# Shaping a minibinder for a Ruminococcus Fic/DOC protein

How can a small protein cover an oily surface while accommodating the charges at its rim? That is the problem posed by this site on a Fic/DOC family protein from Ruminococcus, where helices rich in leucine and phenylalanine lie beside exposed arginines. All structures and changes in binding described here come from computation, not experiment.

Target sequence: MSSTSLHRTLFGDLYDWAGCLRTINISKKGTVFCDHSELERLGTLKFKRLAAQNFLCGLSDAEFLDETAELYHELNMLHPFREGNGRTLRLFITLLTRNAGRDIDFAKCGTDMLIIAAIKAAQGDLSMLRDVFGEMISPSM

Starting binder: MSKEELIKLRFKFLRLAYEIVFGPDRIKNKEEAKKKTRELIELFDKAGDKEFAEEAKELLKIVEELED

This is the structural model for those sequences.
């Protein structure tokens, strides 16, 4: 694969992330042009489901890792602007993790790596995000 | 504070933190969010829950940085 193809693949990942935001709006076409209030409604439903899951308490280590990475991805997709909101999302995940009797250290992963992992998750490949969360949630080295 | 009361307080905190991220009130009422967060800091301090008191302080920093 040429360097041009690699560069296009990287930009394609960023473009697909923006496309996922459009996909959210498009898949709610009758409600897509309803704006942020529909996103807030979907976020409220997600919180209710999280509460019904007992805030991910009582899970095995592997289950908690998978659920937390997936939750991060889902909440990130509902919140299209990363500036400022990324810190709040990370804080919420930290609170959830500590409430479940575990710990998370976002400093174990570079900000760029988490962003790239989130972009790949938006393309349907959560493997990198799970690996990143595995390093951040795992017991300290 | 009883263990049951502490669990309810942690749930209230999780709900507030989530609403600040995804709820309509985050943008509309910054001062109310600050008031609720300061209240949580005090309650967690009184309960001796240092971890959640520190997290509530971090949440307050985020709320103070929100634009009206």
């Amino acid at each position: 694969m040429s360097s041009t193809s690699l560069h296009r693949t990287l930009f394609g990942d960023l473009y697909d992330w923006a496309g996922c935001l459009r996909t959210i709006n498009i898949s709610k076409k009758g409600t897509v042009f309803c704006d942020h209030s529909e996103l807030e409604r979907l976020g409220t439903l997600k919180f209710k489901r999280l509460a019904a899951q007992n805030f991910l308490c009582g899970l095995s280590d592997a289950e908690f890792l998978d659920e937390t990475a997936e939750l991060y991805h889902e909440l990130n997709m509902l919140h299209p602007f990363r500036e400022g909101n990324g810190r709040t999302l990370r804080l919420f995940i930290t609170l959830l993790t500590r409430n479940a009797g575990r710990d998370i250290d976002f400093a174990k992963c570079g900000t760029d790596m988490l962003i790239i992992a989130a972009i790949k998750a938006a393309q349907g490949d959560l493997s990198m995000l799970r690996d990143v969360f595995g390093e951040m949630i795992s017991p300290s080295m | 504070m009883s263990k049951e009361e502490l669990i309810k307080l942690r749930f209230k905190f999780l709900r507030l933190a989530y609403e600040i991220v995804f709820g309509p009130d985050r943008i509309k009422n910054k001062e109310e969010a600050k008031k609720k967060t300061r209240e949580l800091i005090e309650l967690f301090d009184k309960a001796g829950d240092k971890e959640f008191a520190e997290e509530a302080k971090e949440l307050l920093k985020i709320v103070e940085e929100l634009e009206d």

The 68-residue binder lays its first helix across the target's hydrophobic surface, while its third helix runs past the target's Arg87, Leu91 and Arg98. Each variant is built on the running best, initially this design, and compared with it.

## R10Y, Y18R and E51Q

Together, R10Y, Y18R and E51Q are computed to be strongly unfavorable. The binder's Arg10 and Glu51 only graze the target, but its Tyr18 rests against target Phe47, Leu75 and Phe92 and hydrogen-bonds to the backbone of Gly43. No reliable pose emerges, though placing a charge in that oily pocket is a plausible cause.

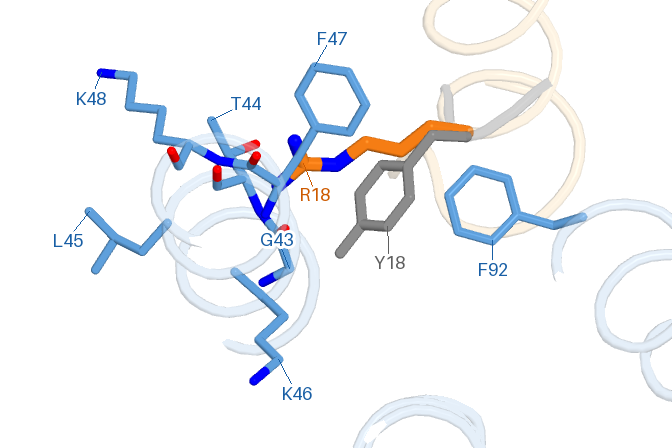
Y18R overlaid on the earlier pose near target Gly43, Phe47 and Phe92, with the old side chain gray, the new one orange and target residues blue. Throughout, dashed lines are the polar contacts of just the one model drawn; some don't hold up in repeat predictions, and the text doesn't count them.

## R10I, F11V and F22Y

With R10I, F11V and F22Y, the modelled interface deteriorates sharply, and the binder's placement becomes uncertain. Valine may be too short to replace binder Phe11 against target Phe47 and Phe55. Tyrosine adds a hydroxyl that may lack a partner where binder Phe22 meets target Leu75 and His79.

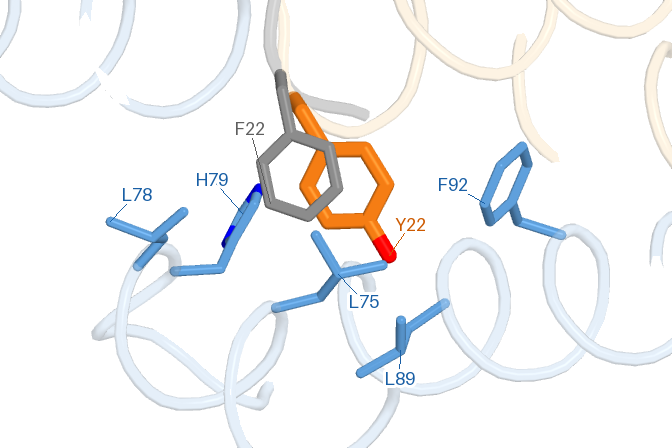
F22Y overlaid on the earlier pose near target Leu75, His79 and Leu89.

## F13W and L59H

F13W and L59H are expected to hurt badly. The original side chains lie against target Leu95 and Leu91, respectively. Tryptophan needs more room and histidine is more polar, but without a dependable pose neither can be singled out.

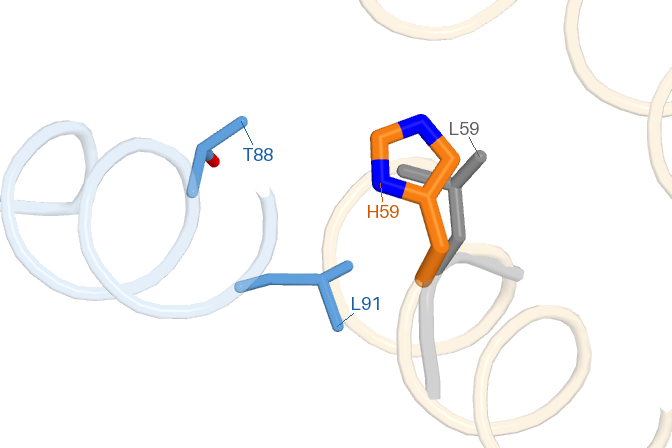
L59H overlaid on the earlier pose near target Thr88 and Leu91.

## A17G and R26Q

The calculation disfavors A17G with R26Q. The binder's Ala17 only brushes target Phe92 and Leu95, and its loop residue Arg26 has no lasting partner, so contacts do little to explain the uncertain pose. Glycine's flexibility could destabilize the first helix.

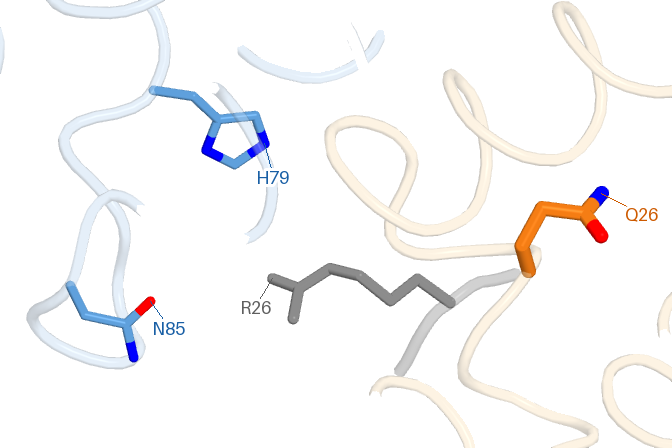
R26Q shown with target His79 and Asn85.

## F13D, V21Y and P24D

The modelled interaction gets much weaker with F13D, V21Y and P24D, and no convincing pose remains. Aspartate replaces the ring that covers target Leu95, probably a poor exchange. Tyrosine may also crowd target Thr88, where binder Val21 sits, while loop residue Pro24 has no steady contact to lose.

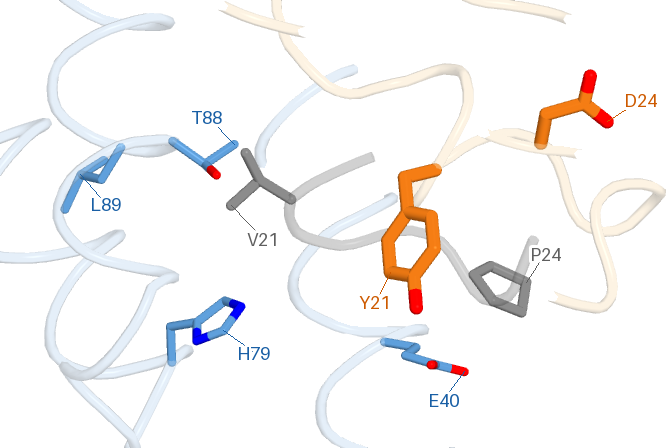
V21Y and P24D overlaid on the earlier pose near target Glu40, His79 and Thr88.

## R15K, E19K and V21L

R15K, E19K and V21L, all in the first helix, are computed to be strongly favorable. The binder's Lys15 keeps arginine's contact with target Phe47 and adds Phe55, while position 19 still has no steady partner. Binder Leu21 retains target Thr88 and reaches Phe92.

The pose shifts, and the backbone hydrogen bond to target His79 passes from binder position 21 to Phe22, which also gains target Thr88 and Leu89. Fuller coverage of the hydrophobic surface probably contributes, although no change is isolated. All three carry forward in the new running best.

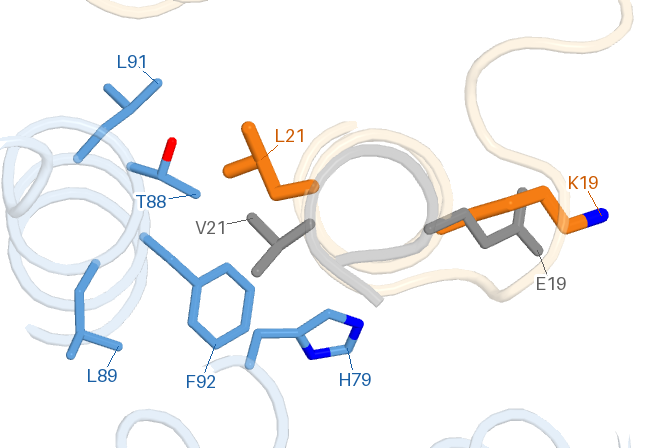
V21L and E19K shown with target Thr88, Leu91 and Phe92.

## R10E and E55V

Pairing R10E with E55V is heavily disfavored by the calculation. Binder position 10 still just skims target Asn99. In the third helix, Val55 keeps glutamate's contacts with target Leu91 and Leu95 but cannot form its salt bridge to Arg98, a likely cost. Binder Tyr18 also loses target Leu75, and Phe22 loses its hydrogen bond to His79.

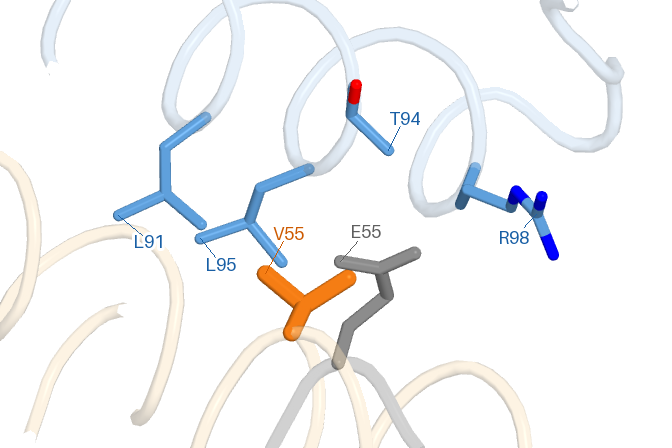
E55V shown with target Leu91, Leu95 and Arg98.

## Y18E and F52L

Under Y18E and F52L, the modelled interface deteriorates severely, leaving no trustworthy pose. Glutamate would bring a charge among target Phe47, Leu75 and Phe92, where shedding its water is expensive. Leucine offers less flat surface than binder Phe52 presents to target Arg98 and Asn99.

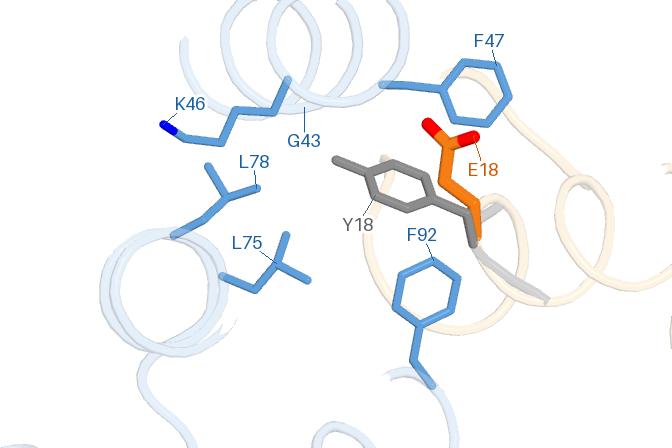
Y18E overlaid on the earlier pose near target Phe47, Leu75 and Phe92.

## L59F and E65V

L59F and E65V are expected to hurt considerably. The binder's Phe59 meets target Leu91 just as leucine does, while Val65 gives up the salt bridge to target Arg87. The pose moves, with binder Ile62 gaining target Leu91 and Phe22 losing Thr88. The added bulk apparently does not compensate for the missing charge pair.

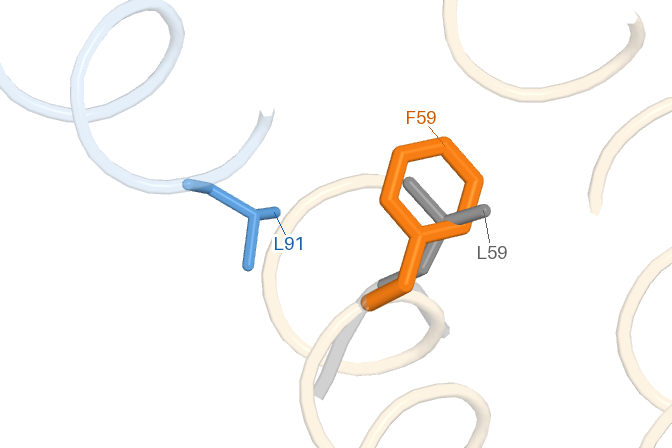
L59F beside target Leu91, with the old binder overlaid on the new pose.

## Y18R and E58L

Y18R with E58L is computed to be very unfavorable, and the binder finds no clear placement. Its Glu58 has only a glancing contact with target Leu91. Arginine at binder position 18 now appears with a different companion and a similar result, strengthening the inference that this pocket rejects charge.

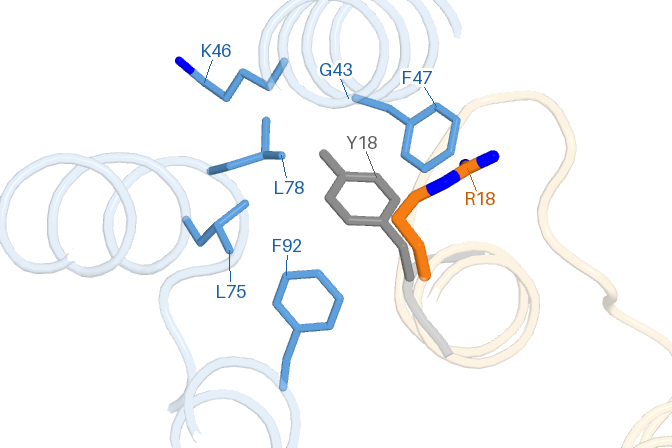
Y18R overlaid on the earlier pose near target Gly43, Leu75 and Phe92.

## F11L, R26K and V63I

The modelled interaction gets weaker with F11L, R26K and V63I. The binder's Leu11 keeps target Phe55 but loses Cys57, which phenylalanine reaches in the running best. Binder Lys26 approaches the like-charged target Arg82, and Ile63, like valine, has no steady contact. Binder Glu51 gains target Arg98, but the shifted pose lacks the hydrogen bond from Phe22 to target His79.

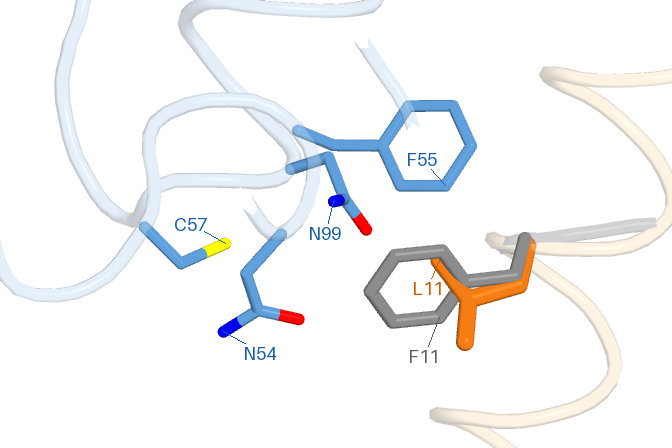
F11L shown with target Asn54, Phe55 and Cys57.

## F11L and D25H

F11L and D25H are disfavored by the calculation. Neither aspartate nor histidine at binder position 25 engages the target steadily. Binder Leu11 again misses target Cys57, and the hydrogen bond to target His79 again disappears, suggesting that the smaller side chain seats the helix less well.

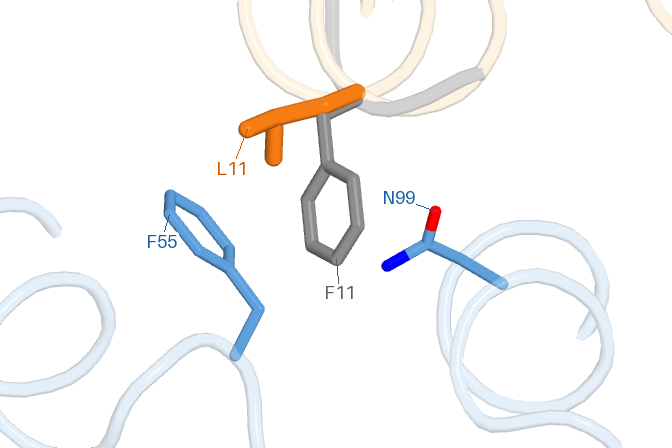
F11L beside target Phe55 and Asn99, with the old binder overlaid on the new pose.

## R10Q, F11Y and A17E

R10Q, F11Y and A17E make the modelled interaction far weaker, with no settled pose. Glutamate replaces a small methyl group facing target Phe92 and Leu95, where both size and charge could be troublesome. The new hydroxyl near target Phe55 and the change at the lightly engaged binder position 10 cannot be judged separately.

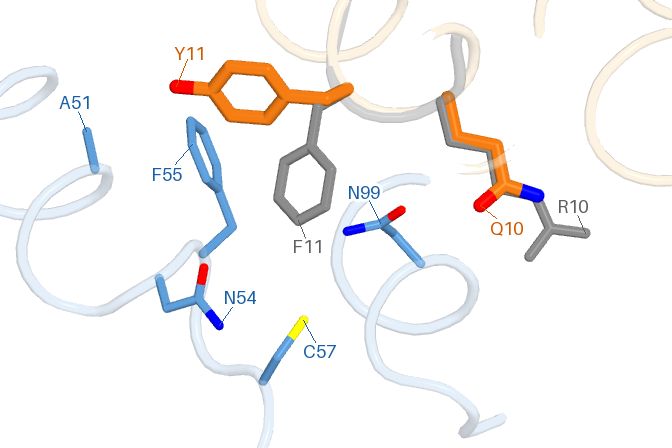
F11Y and R10Q overlaid on the earlier pose near target Phe55, Cys57 and Asn99.

## F11L and Y18F

Combining F11L and Y18F is expected to hurt. The binder's Phe18 stays in the pocket and adds target Lys46, but has no hydroxyl for the Gly43 backbone. As the pose shifts, binder Phe22 trades target His79 for Pro80, and Lys15 loses target Phe55. Since Leu11 appears in other disfavored variants, the hydroxyl's own value remains uncertain.

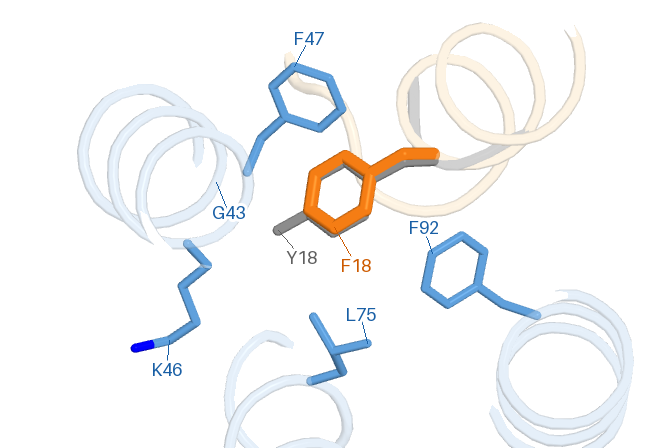
Y18F among target Gly43, Phe47 and Phe92, with the old binder overlaid on the new pose.

## Y18K, R26L and L59R

The modelled interface deteriorates greatly with Y18K, R26L and L59R, and no pose is credible. Binder position 26 has no steady contact to lose, but the other changes direct positive charges at the target's aromatic pocket and Leu91. Neither surface seems suited to them.

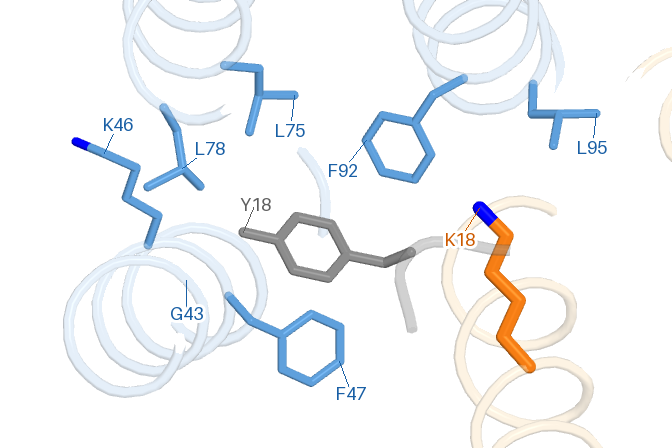
Y18K overlaid on the earlier pose near target Phe47, Leu75 and Phe92.

## F13H, A17K and P24N

The calculation strongly disfavors F13H, A17K and P24N, which leave the pose unresolved. Histidine and lysine bring polarity toward target Leu95, probably a mismatch. Asparagine may also loosen the binder loop, where Pro24 now rests against target Glu40.

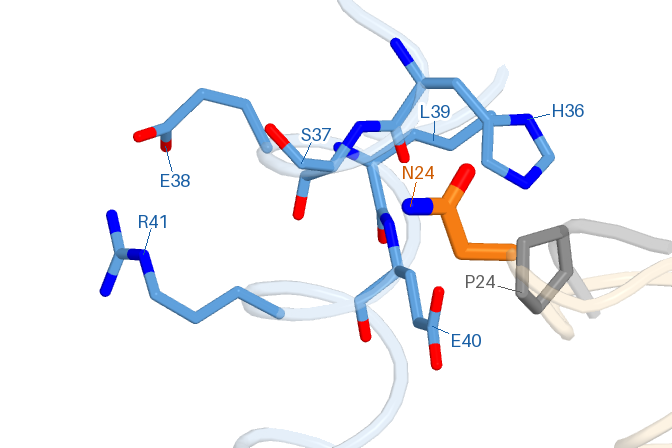
P24N overlaid on the earlier pose near target Glu38, Glu40 and Arg41.

## R26Q and E65F

R26Q with E65F is computed to be unfavorable. The binder's Gln26 and Leu66 both gain target Phe81, but Phe65 merely grazes target Arg87, and the hydrogen bond to His79 is lost. As with valine at binder position 65, the missing salt bridge may outweigh the extra packing.

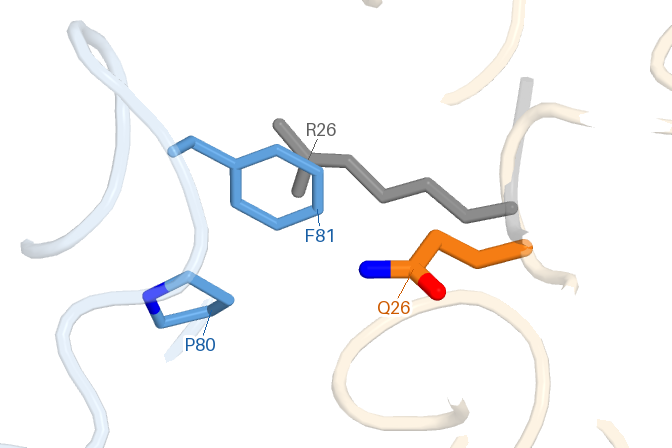
R26Q shown with target Pro80 and Phe81.

## F22M and R26K

With F22M and R26K, the modelled interface improves. The binder's Met22 keeps target Leu75, Thr88 and Leu89 but gives up His79 and Phe92, while Lys26 lightly touches target Tyr15. The pose shifts so that binder Lys15 and Lys19 reach target Leu10, and Tyr18 reaches target Phe11, although binder Lys15, Pro24 and Leu59 each lose a contact.

Flexible methionine may permit this reseating, but its effect is not separated from lysine's. Both changes enter the running best.

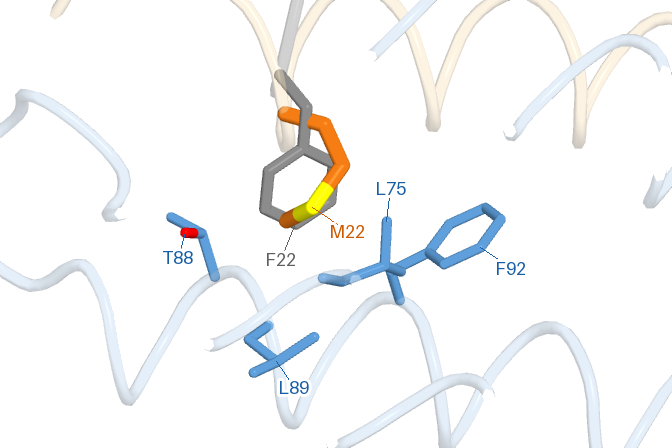
F22M among target Leu75, Thr88 and Leu89, with the old binder overlaid on the new pose.

## D25Y, F52K and E55R

D25Y, F52K and E55R are expected to hurt substantially. Binder position 25 leaves target Arg82, and Lys52 loses phenylalanine's hold on target Arg98 and Asn99. Binder Arg55 lies against target Leu91 and Leu95 but replaces the salt bridge to Arg98 with a like-charge encounter, which probably adds to the penalty.

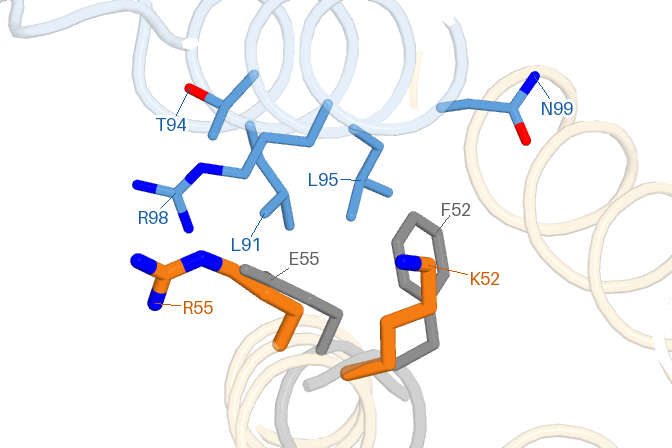
E55R and F52K shown with target Leu95, Arg98 and Asn99.

## The resulting design

The overall best carries R15K, E19K, V21L, F22M and R26K: MSKEELIKLRFKFLKLAYKILMGPDKIKNKEEAKKKTRELIELFDKAGDKEFAEEAKELLKIVEELED

Its predicted binding is far better than the starting design's, and its interface is modelled with confidence. Binder Lys19, initially without a partner, now forms a salt bridge with target Asp13, as does binder Lys36. The binder's loop and second helix also gather around target Leu14.

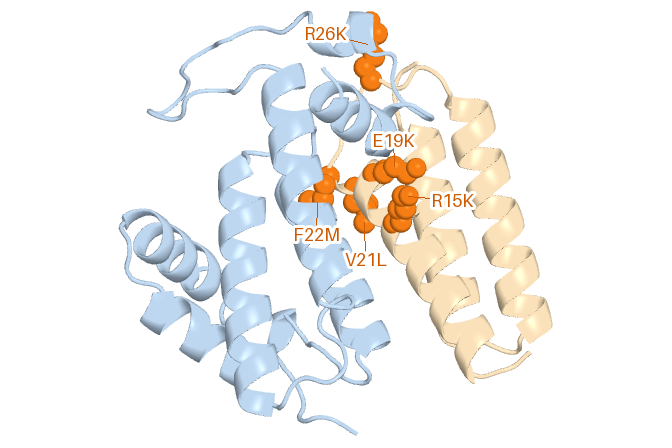
The final complex, with the target pale blue, the binder pale orange and side chains that differ from the start as orange spheres.

## What this target wants

The predictions favor a hydrophobic first helix on the binder: Tyr18 in the aromatic pocket with its hydroxyl on the target's Gly43 backbone, Phe11 against target Phe55, and Phe13 and Leu14 over target Leu95. They also favor leucine at binder position 21 and methionine at 22 around target Thr88, alongside lysines at 15, 19 and 26.

At the rim, the preferred binder keeps Glu55 and Glu65 opposite target Arg98 and Arg87, with Phe52 against Arg98 and Asn99. The calculations argue against charges at binder positions 13, 17, 18 and 59, smaller side chains at 11, and loss of either salt-bridging glutamate. Because every variant combines changes, these preferences are inferences, firmest where a pattern recurs.